Interviewer: The target is an RNA 2',3'-cyclic phosphodiesterase from Alphaproteobacteria: MSHRLFAALPVPDAVAERLLPLRTDLFGARWRQREHFHITLHFYGSVEIEMAEEIAQALEQVSQPMMQLQVDGVGWFGRKEPHLIHARIASDPALDELAEDCRRIARRLGLKTEARAFRPHITLAYCHHTPLADVMTWSETYQTLKTSSFMADEFHLYESFTGSRRQSRYQVQASYRLG

The starting nanobody, numbered sequentially along its chain, is: EVQLVESGGGLVQPGGSLRLSCAASGRTDSLSAMAWYRQAPGKGRELVAGISDDGTVDYADSVKGRFTISRDNAKNTLYLQMNSLRPEDTAVYYCAATSHWYDGPDAFDEDFYYYWGQGTLVTVSS

Predicted starting complex, target first:
Amino acid sequence: MSHRLFAALPVPDAVAERLLPLRTDLFGARWRQREHFHITLHFYGSVEIEMAEEIAQALEQVSQPMMQLQVDGVGWFGRKEPHLIHARIASDPALDELAEDCRRIARRLGLKTEARAFRPHITLAYCHHTPLADVMTWSETYQTLKTSSFMADEFHLYESFTGSRRQSRYQVQASYRLG
Amino acid sequence: EVQLVESGGGLVQPGGSLRLSCAASGRTDSLSAMAWYRQAPGKGRELVAGISDDGTVDYADSVKGRFTISRDNAKNTLYLQMNSLRPEDTAVYYCAATSHWYDGPDAFDEDFYYYWGQGTLVTVSS
């Protein structure tokens, strides 16, 4: 049986309360629910139970400080065909190191790793035929958004489930302290 | 931009087999995940099987052991081999794809897929 695993930071309620009003009348946007908000550190993919246990155990070795994080504007991925819109997380060297630690574990265990730069974000919606101009207008409206900062003092190894319901459901499989 | 065209649907008797194909055209070099969905009359659309560029494969419980998803990366063509077909497999089968993996945990969430084909009808009937 395979397990779809990812390491991520949870999004505090206070931050979510600042992000939920961004869910406006944007054509084709399929907005994520509060319970889907997270900041992905690394996606490990689908693995068998033995590898899942190795990932969980290896993540115990991660040692990074507590960090003060902040939402800093919005954006989208997909260039001319926006696929998703998101809130950006302001640059933080400790966050970058945490994500690299999570990636390094995948590499050490022989899993495929992405070459892309780490771009921390909170996904707000998937876009389906949303015109680029509408996404650009939405983005400009919220480009100067900055939330109050929040303290990240733990990260989780999540399992993602999909079934006949067609929606992702995330379950915490392990938790790891920062600091 | 990517277009997906399904083929291979048709009428088949229970216990029979069909092979569905989905040809992707356009800017296909960045596709990171592809899937088959189906929609039976009067029902919601459901995942049948998915495959990602890292080789991850997942199947709906109702089709495990009977259906096989595969992908020809050189041709960007997705296949679904359907064996031991049952009347409850009757549905319009849709090919879906997306060009990013920033939210890989959602790879089999219907909203994750940006590109969709028009569908091909499979009817399993005596």
């Amino acid at each position: 049986m395979s397990h779809r695993l990812f390491a991520a930071l949870p999004v505090p309620d206070a931050v979510a309360e600042r992000l939920l009003p961004l869910r406006t009348d944007l054509f084709g946007a399929r907005w994520r629910q509060r319970e889907h908000f997270h900041i992905t550190l690394h996606f490990y993919g689908s693995v068998e139970i033995e590898m899942a246990e190795e990932i969980a155990q290896a993540l115990e070795q991660v040692s990074q400080p507590m960090m003060q994080l902040q939402v800093d504007g919005v954006g989208w991925f997909g260039r001319k065909e926006p696929h998703l819109i998101h809130a950006r997380i302001a640059s933080d060297p400790a966050l970058d190191e945490l994500a690299e630690d999570c990636r390094r574990i995948a590499r050490r265990l022989g899993l495929k790793t992405e070459a892309r730069a780490f771009r921390p974000h909170i996904t707000l919606a998937y876009c389906h035929h949303t015109p680029l101009a509408d996404v650009m207008t939405w983005s400009e409206t919220y480009q100067t958004l900055k939330t109050s900062s929040f303290m990240a003092d733990e990260f989780h190894l999540y399992e993602s489930f999909t079934g006949s319901r067609r929606q992702s459901r995330y379950q915490v499989q392990a938790s790891y302290r920062l600091g | 931009e990517v277009q997906l065209v399904e083929s291979g649907g048709g009428l088949v008797q229970p216990g029979g087999s069909l092979r569905l194909s989905c040809a992707a055209s356009g800017r296909t070099d960045s596709l990171s995940a592809m899937a088959w969905y189906r929609q039976a009359p009067g029902k919601g659309r459901e995942l049948v099987a998915g495959i990602s560029d890292d080789g991850t494969v997942d199947y709906a419980d109702s089709v495990k052991g009977r259906f096989t998803i595969s992908r020809d990366n050189a041709k960007n063509t997705l296949y679904l081999q359907m064996n031991s077909l049952r009347p409850e497999d009757t549905a319009v089968y849709y090919c879906a794809a997306t060009s990013h993996w920033y939210d890989g945990p959602d790879a089999f969430d219907e909203d994750f897929y940006y590109y969709w084909g028009q569908g091909t009808l499979v009817t399993v009937s005596s």

Where do they meet?

Designer: Mainly at the binder's CDR3 loop. Its acidic residues face target Arg30, Arg32 and Arg166, while its aromatic rings lie against target Glu81, His83 and Tyr126. All structures and binding effects here are computed predictions, not laboratory measurements.

Interviewer: Binder Asp58 pairs with target Arg4, Pro105 touches target Phe6 and Tyr170, and Tyr114 covers target Glu81, His83 and Cys127. Are substitutions D58E, P105M and Y114Q beneficial?

Designer: No, they are predicted to be very detrimental. Glu58 hydrogen-bonds to target Ser46, Met105 grazes target Phe43, and Gln114 meets target Pro82 and His83. Losing a salt bridge and packing together probably hurts.

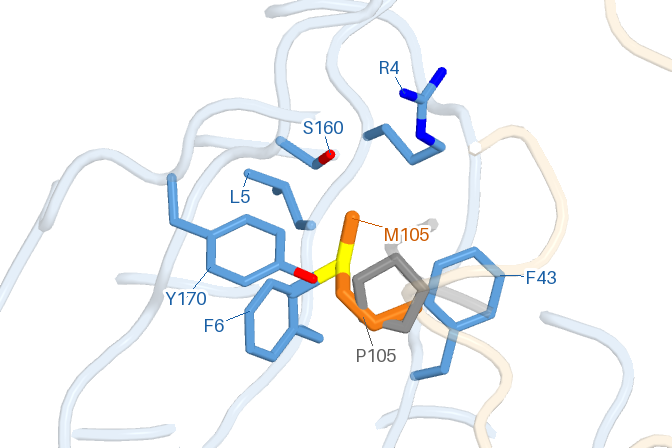
P105M near target Phe6, Phe43 and Tyr170, with the old side chain gray, the new orange and target residues blue. Only one of the repeated predictions is pictured each time, with dashes for its possible hydrogen bonds; a bond that most other predictions lack is treated as absent in the text.

Interviewer: The start remains the incumbent, our best so far. Its Asp103 lacks a steady partner, Phe108 touches target Arg4, Asp111 pairs with target Arg30, and Tyr115 hydrogen-bonds to target Glu81. Is the D103S, F108H, D111N, Y115S design stronger?

Designer: No, much weaker in the prediction. The binder shifts, and Ser103 reaches target Phe43, but His108 and Ser115 contribute little contact. Neutral Asn111 loses the salt bridge, a plausible cost.

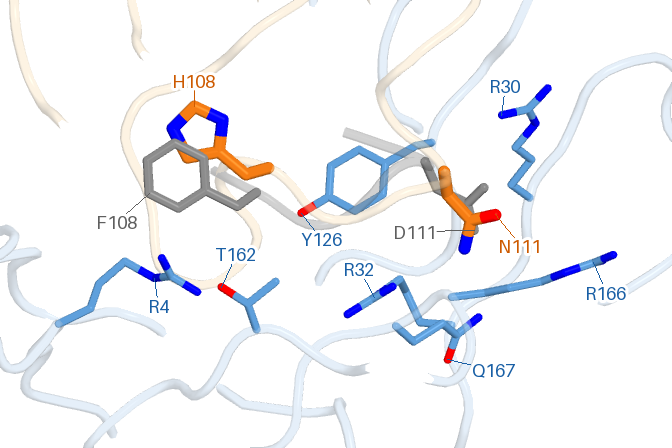
D111N and F108H near target Arg4, Arg30 and Tyr126.

Interviewer: Binder Tyr102 rests against target Arg116. With Y102P, P105M and Y114Q, is binding kept, gained or lost?

Designer: A large loss is expected. In a shifted pose, Met105 contacts target Phe43 and Tyr170, but Pro102 and Gln114 only skim the surface. Removing two aromatic rings may explain it.

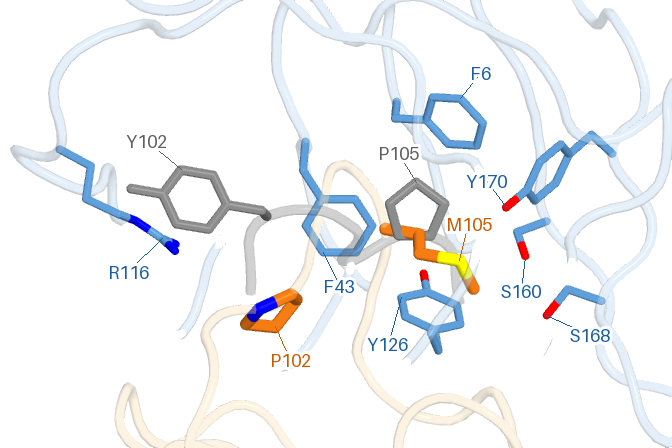
P105M and Y102P near target Phe43, Arg116 and Tyr170.

Interviewer: Binder Arg27 and Asp106 pair with target Glu81 and Arg32 respectively, and Ser99 hydrogen-bonds to target His83. Do R27E, S99Q, D103T and D106N make a better binder?

Designer: No, it is predicted to be on par, so the incumbent stays. Both salt bridges go, but Asn106 keeps a hydrogen bond to target Tyr126. Gln99 against target His83 and Thr103 against target Phe43 may compensate.

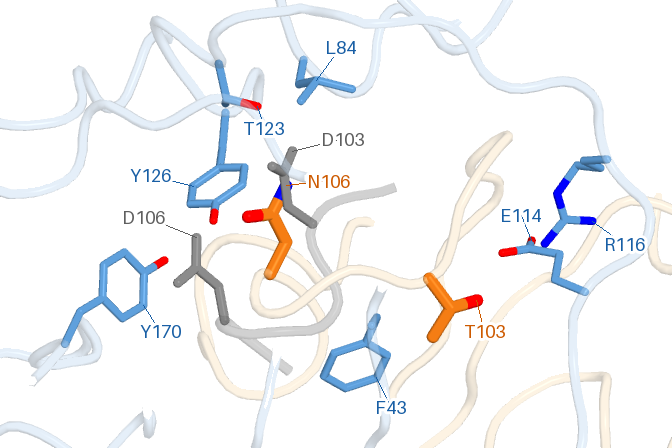
D106N and D103T near target Phe43 and Tyr126.

Interviewer: Binder Asp58, Asp106 and Asp111 each pair with a target arginine. Are D58W, D106K and D111Y beneficial?

Designer: No, the predicted harm is large. The binder cannot be placed reliably, so its contacts are unknown. Putting bulky or positive residues in place of acids probably suits this basic surface poorly.

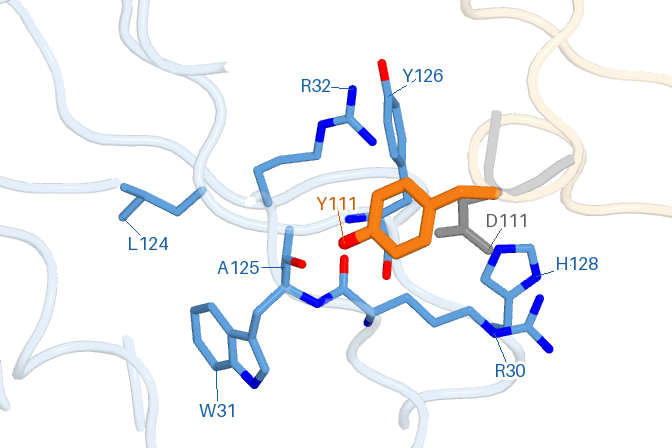
D111Y laid onto the incumbent's pose, near target Arg30, Tyr126 and His128.

Interviewer: Binder Asp109 pairs with target Arg32 and hydrogen-bonds to target Ser168. Is the D103T, F108T, D109T, D111T design stronger?

Designer: No, computed binding is far weaker, and the placement is again uncertain. Threonine cannot replace the salt bridges of binder Asp109 and Asp111, which may be why.

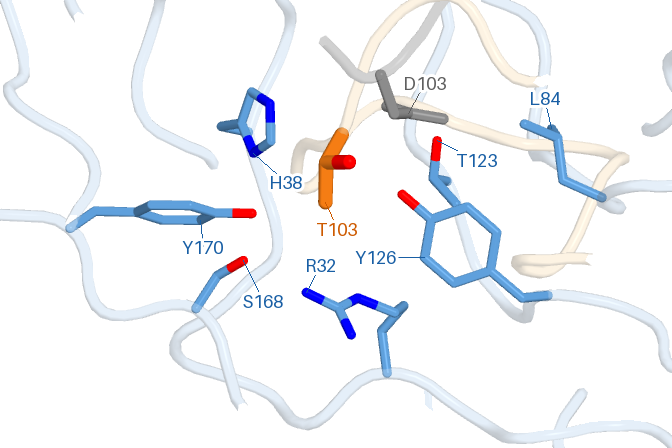
D103T laid onto the incumbent's pose, near target Leu84, Thr123 and Tyr126.

Interviewer: Binder Tyr113 hydrogen-bonds to target His128 through its backbone. Do S99D, Y113F and Y114Q keep, gain or lose binding?

Designer: They are expected to lose binding. Phe113 retains that bond, but Asp99 lets go of target His83, and Gln114 trades ring packing for a backbone bond to target His129. Weaker contact around target His83 seems responsible.

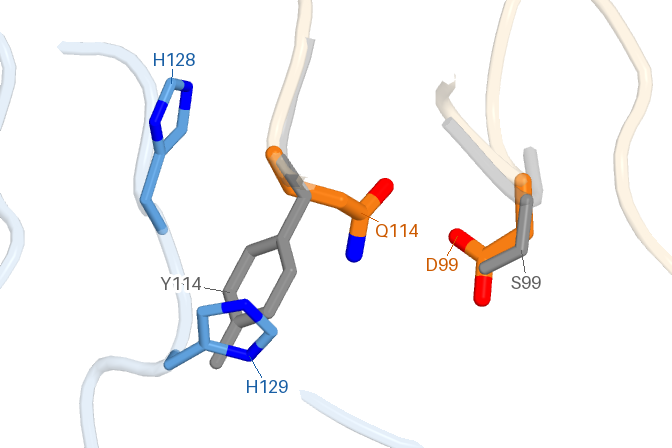
Y114Q and S99D with target His128 and His129, the old binder laid onto the new pose.

Interviewer: Binder Thr98 just brushes target His83. Do T98H, F108D and D109E make a better binder?

Designer: No, a much poorer one is predicted. His98 has no steady partner, although Asp108 and Glu109 pair with target Arg4 and Arg32. The binder moves, suggesting that geometry matters alongside charge.

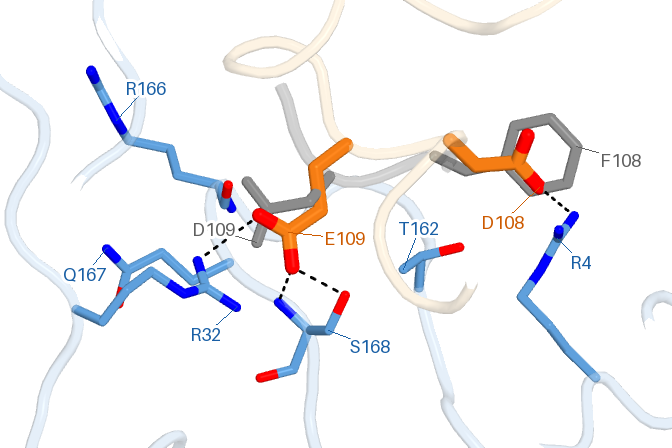
D109E and F108D near target Arg4, Arg32 and Ser168.

Interviewer: Binder Asp106 also hydrogen-bonds to target Tyr126, Ser168 and Tyr170. Are D106H, F108Q, D111Y and Y115H beneficial?

Designer: No, strongly detrimental as modelled. His106 bonds to target Thr123 and Tyr126, Gln108 to target Ser160, and Tyr111 lies against target Arg30. That apparently cannot offset two lost salt bridges and a disengaged His115.

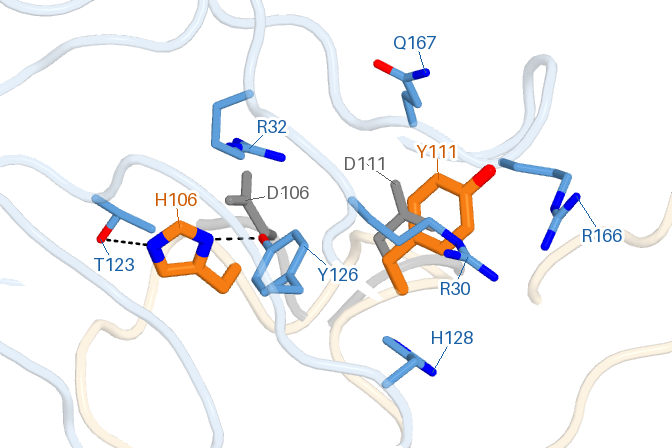
D106H and D111Y near target Arg30, Thr123 and Tyr126.

Interviewer: Binder Thr56 touches target Ser46, and Phe112 touches target Tyr126. Do T56N, D109T, F112M and Y115H keep, gain or lose binding?

Designer: Predicted binding falls sharply, and the pose changes. Met112 still meets target Tyr126, but Asn56 and His115 lose their partners. Thr109 cannot form the salt bridge to target Arg32, which probably contributes.

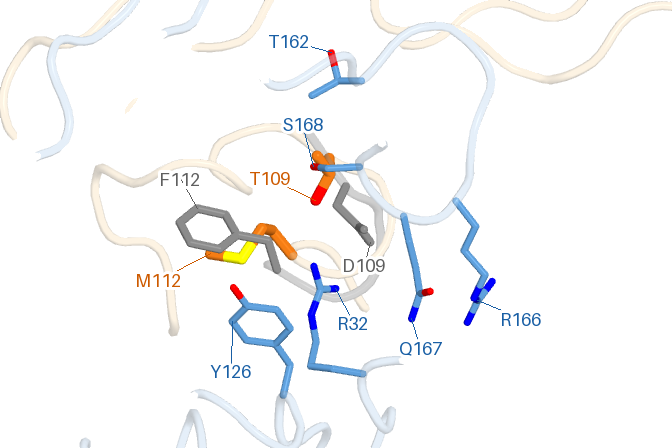
D109T and F112M near target Arg32, Tyr126 and Ser168.

Interviewer: Binder Trp101 hardly reaches target Arg116. Do W101D, P105M and F108G make a better binder?

Designer: Yes, it is predicted to be better and becomes the incumbent. Asp101 forms a salt bridge with target Arg116, Met105 adds packing against target Thr40 and Phe43, and Gly108 makes little contact. The new charge pair plausibly helps, but no substitution is isolated, and P105M also appears in poorer designs.

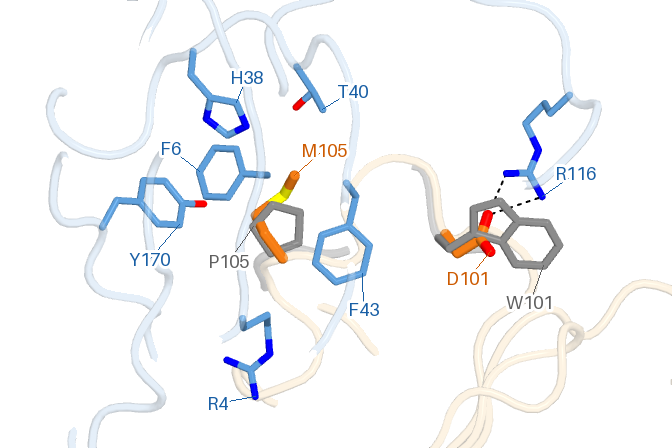
P105M and W101D near target Thr40, Phe43 and Arg116.

Interviewer: In this incumbent, Tyr102 contacts target Phe77, Arg116 and His121. Is a design adding T98R, S99I, Y102F and F112I stronger?

Designer: No, far weaker by prediction. Arg98 finds no steady partner, Ile99 touches target His83 without a hydrogen bond, and Ile112 stays on target Tyr126. Phe102 moves to target His83, Leu84 and Tyr126, perhaps disturbing the loop's fit.

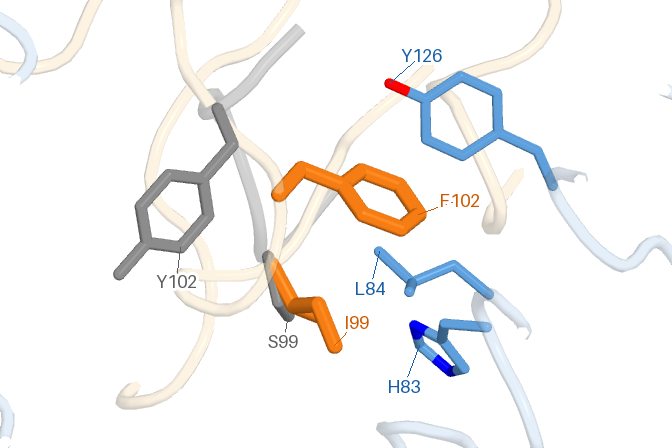
Y102F and S99I near target His83, Leu84 and Tyr126, the old binder laid onto the new pose.

Interviewer: Binder Asp53 sits near the like-charged target Glu114, and Asp103 now hydrogen-bonds to target His121 and Thr123. Are D53N, D103E, D106L and Y115N beneficial?

Designer: No, they are computed to be highly detrimental. Asn53, Glu103 and Asn115 lack steady contacts. Leu106 settles against target Phe6, Phe43 and Tyr170 while binder Met105 loses packing. Hydrophobic contact seems a poor exchange for the polar network.

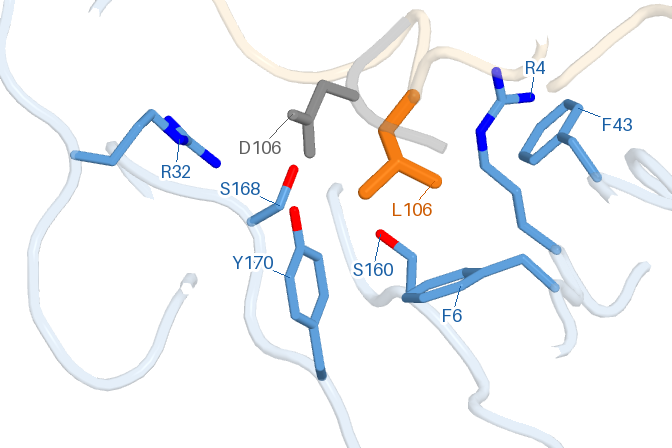
D106L near target Phe6, Arg32, Phe43 and Tyr170.

Interviewer: Binder Asp101 pairs with target Arg116, Tyr113 now only grazes target His128, and Tyr114 retains its packing. Do D101Y, Y113F and Y114S keep, gain or lose binding?

Designer: A large loss is predicted. Tyr101 and Phe113 make backbone bonds to target Arg116 and His128, and Ser114 bonds to target Cys127. The missing salt bridge and ring packing probably outweigh these.

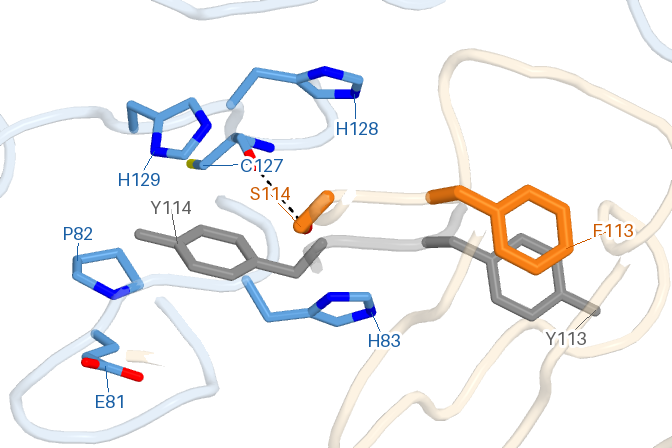
Y114S and Y113F near target His83, Cys127 and His128.

Interviewer: In the binder's CDR2, Asp53 faces target Glu114, Asp54 touches target Lys112, and Thr56 now has no steady partner. Do D53S, D54S and T56S, with Y113F, make a better binder?

Designer: Yes, predicted binding improves, and all four are kept. Ser53 and the Ser54 backbone hydrogen-bond to target Glu114, and the backbone of binder Gly55 to target Lys112. Ser56 and Phe113 make only glancing contact. Replacing repulsion with hydrogen bonds is the likely benefit, although Met105 loses packing.

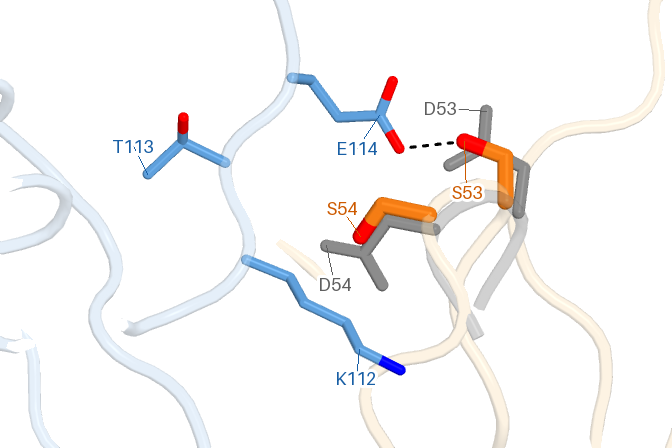
D54S and D53S near target Lys112, Thr113 and Glu114.

Interviewer: Which design is best overall?

Designer: This one, carrying D53S, D54S, T56S, W101D, P105M, F108G and Y113F. Its interface is confidently modelled, and its predicted binding is far better than the start's: EVQLVESGGGLVQPGGSLRLSCAASGRTDSLSAMAWYRQAPGKGRELVAGISSSGSVDYADSVKGRFTISRDNAKNTLYLQMNSLRPEDTAVYYCAATSHDYDGMDAGDEDFFYYWGQGTLVTVSS

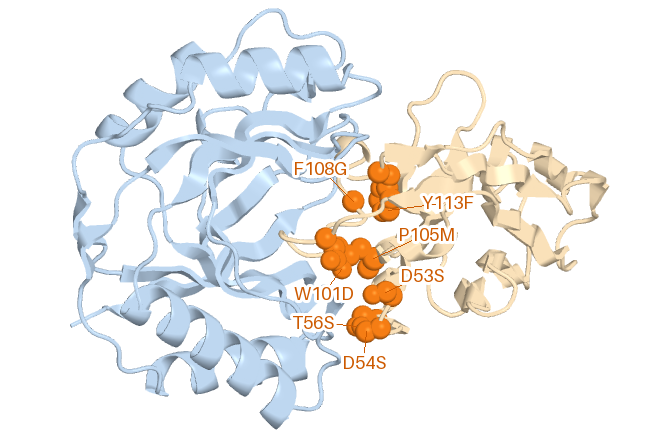
The final complex, with the target pale blue, the binder pale orange and substituted side chains as orange spheres.

Interviewer: What does this target want from a binder?

Designer: The substitutions come in groups, so individual roles are inferred. The predictions favor aspartates at binder positions 58, 101, 109 and 111, facing target Arg4, Arg116, Arg32 and Arg30 respectively. Binder position 106 suits a compact hydrogen-bonding residue, aspartate or possibly asparagine. They also favor tyrosines at 114 and 115 against target Glu81 and His83, and small, neutral polar residues at 53 and 54 beside target Glu114. They argue against removing those tyrosines, neutralizing binder Asp109 or Asp111, putting bulky or hydrophobic residues at 106, and crowding CDR2 acids against target Glu114.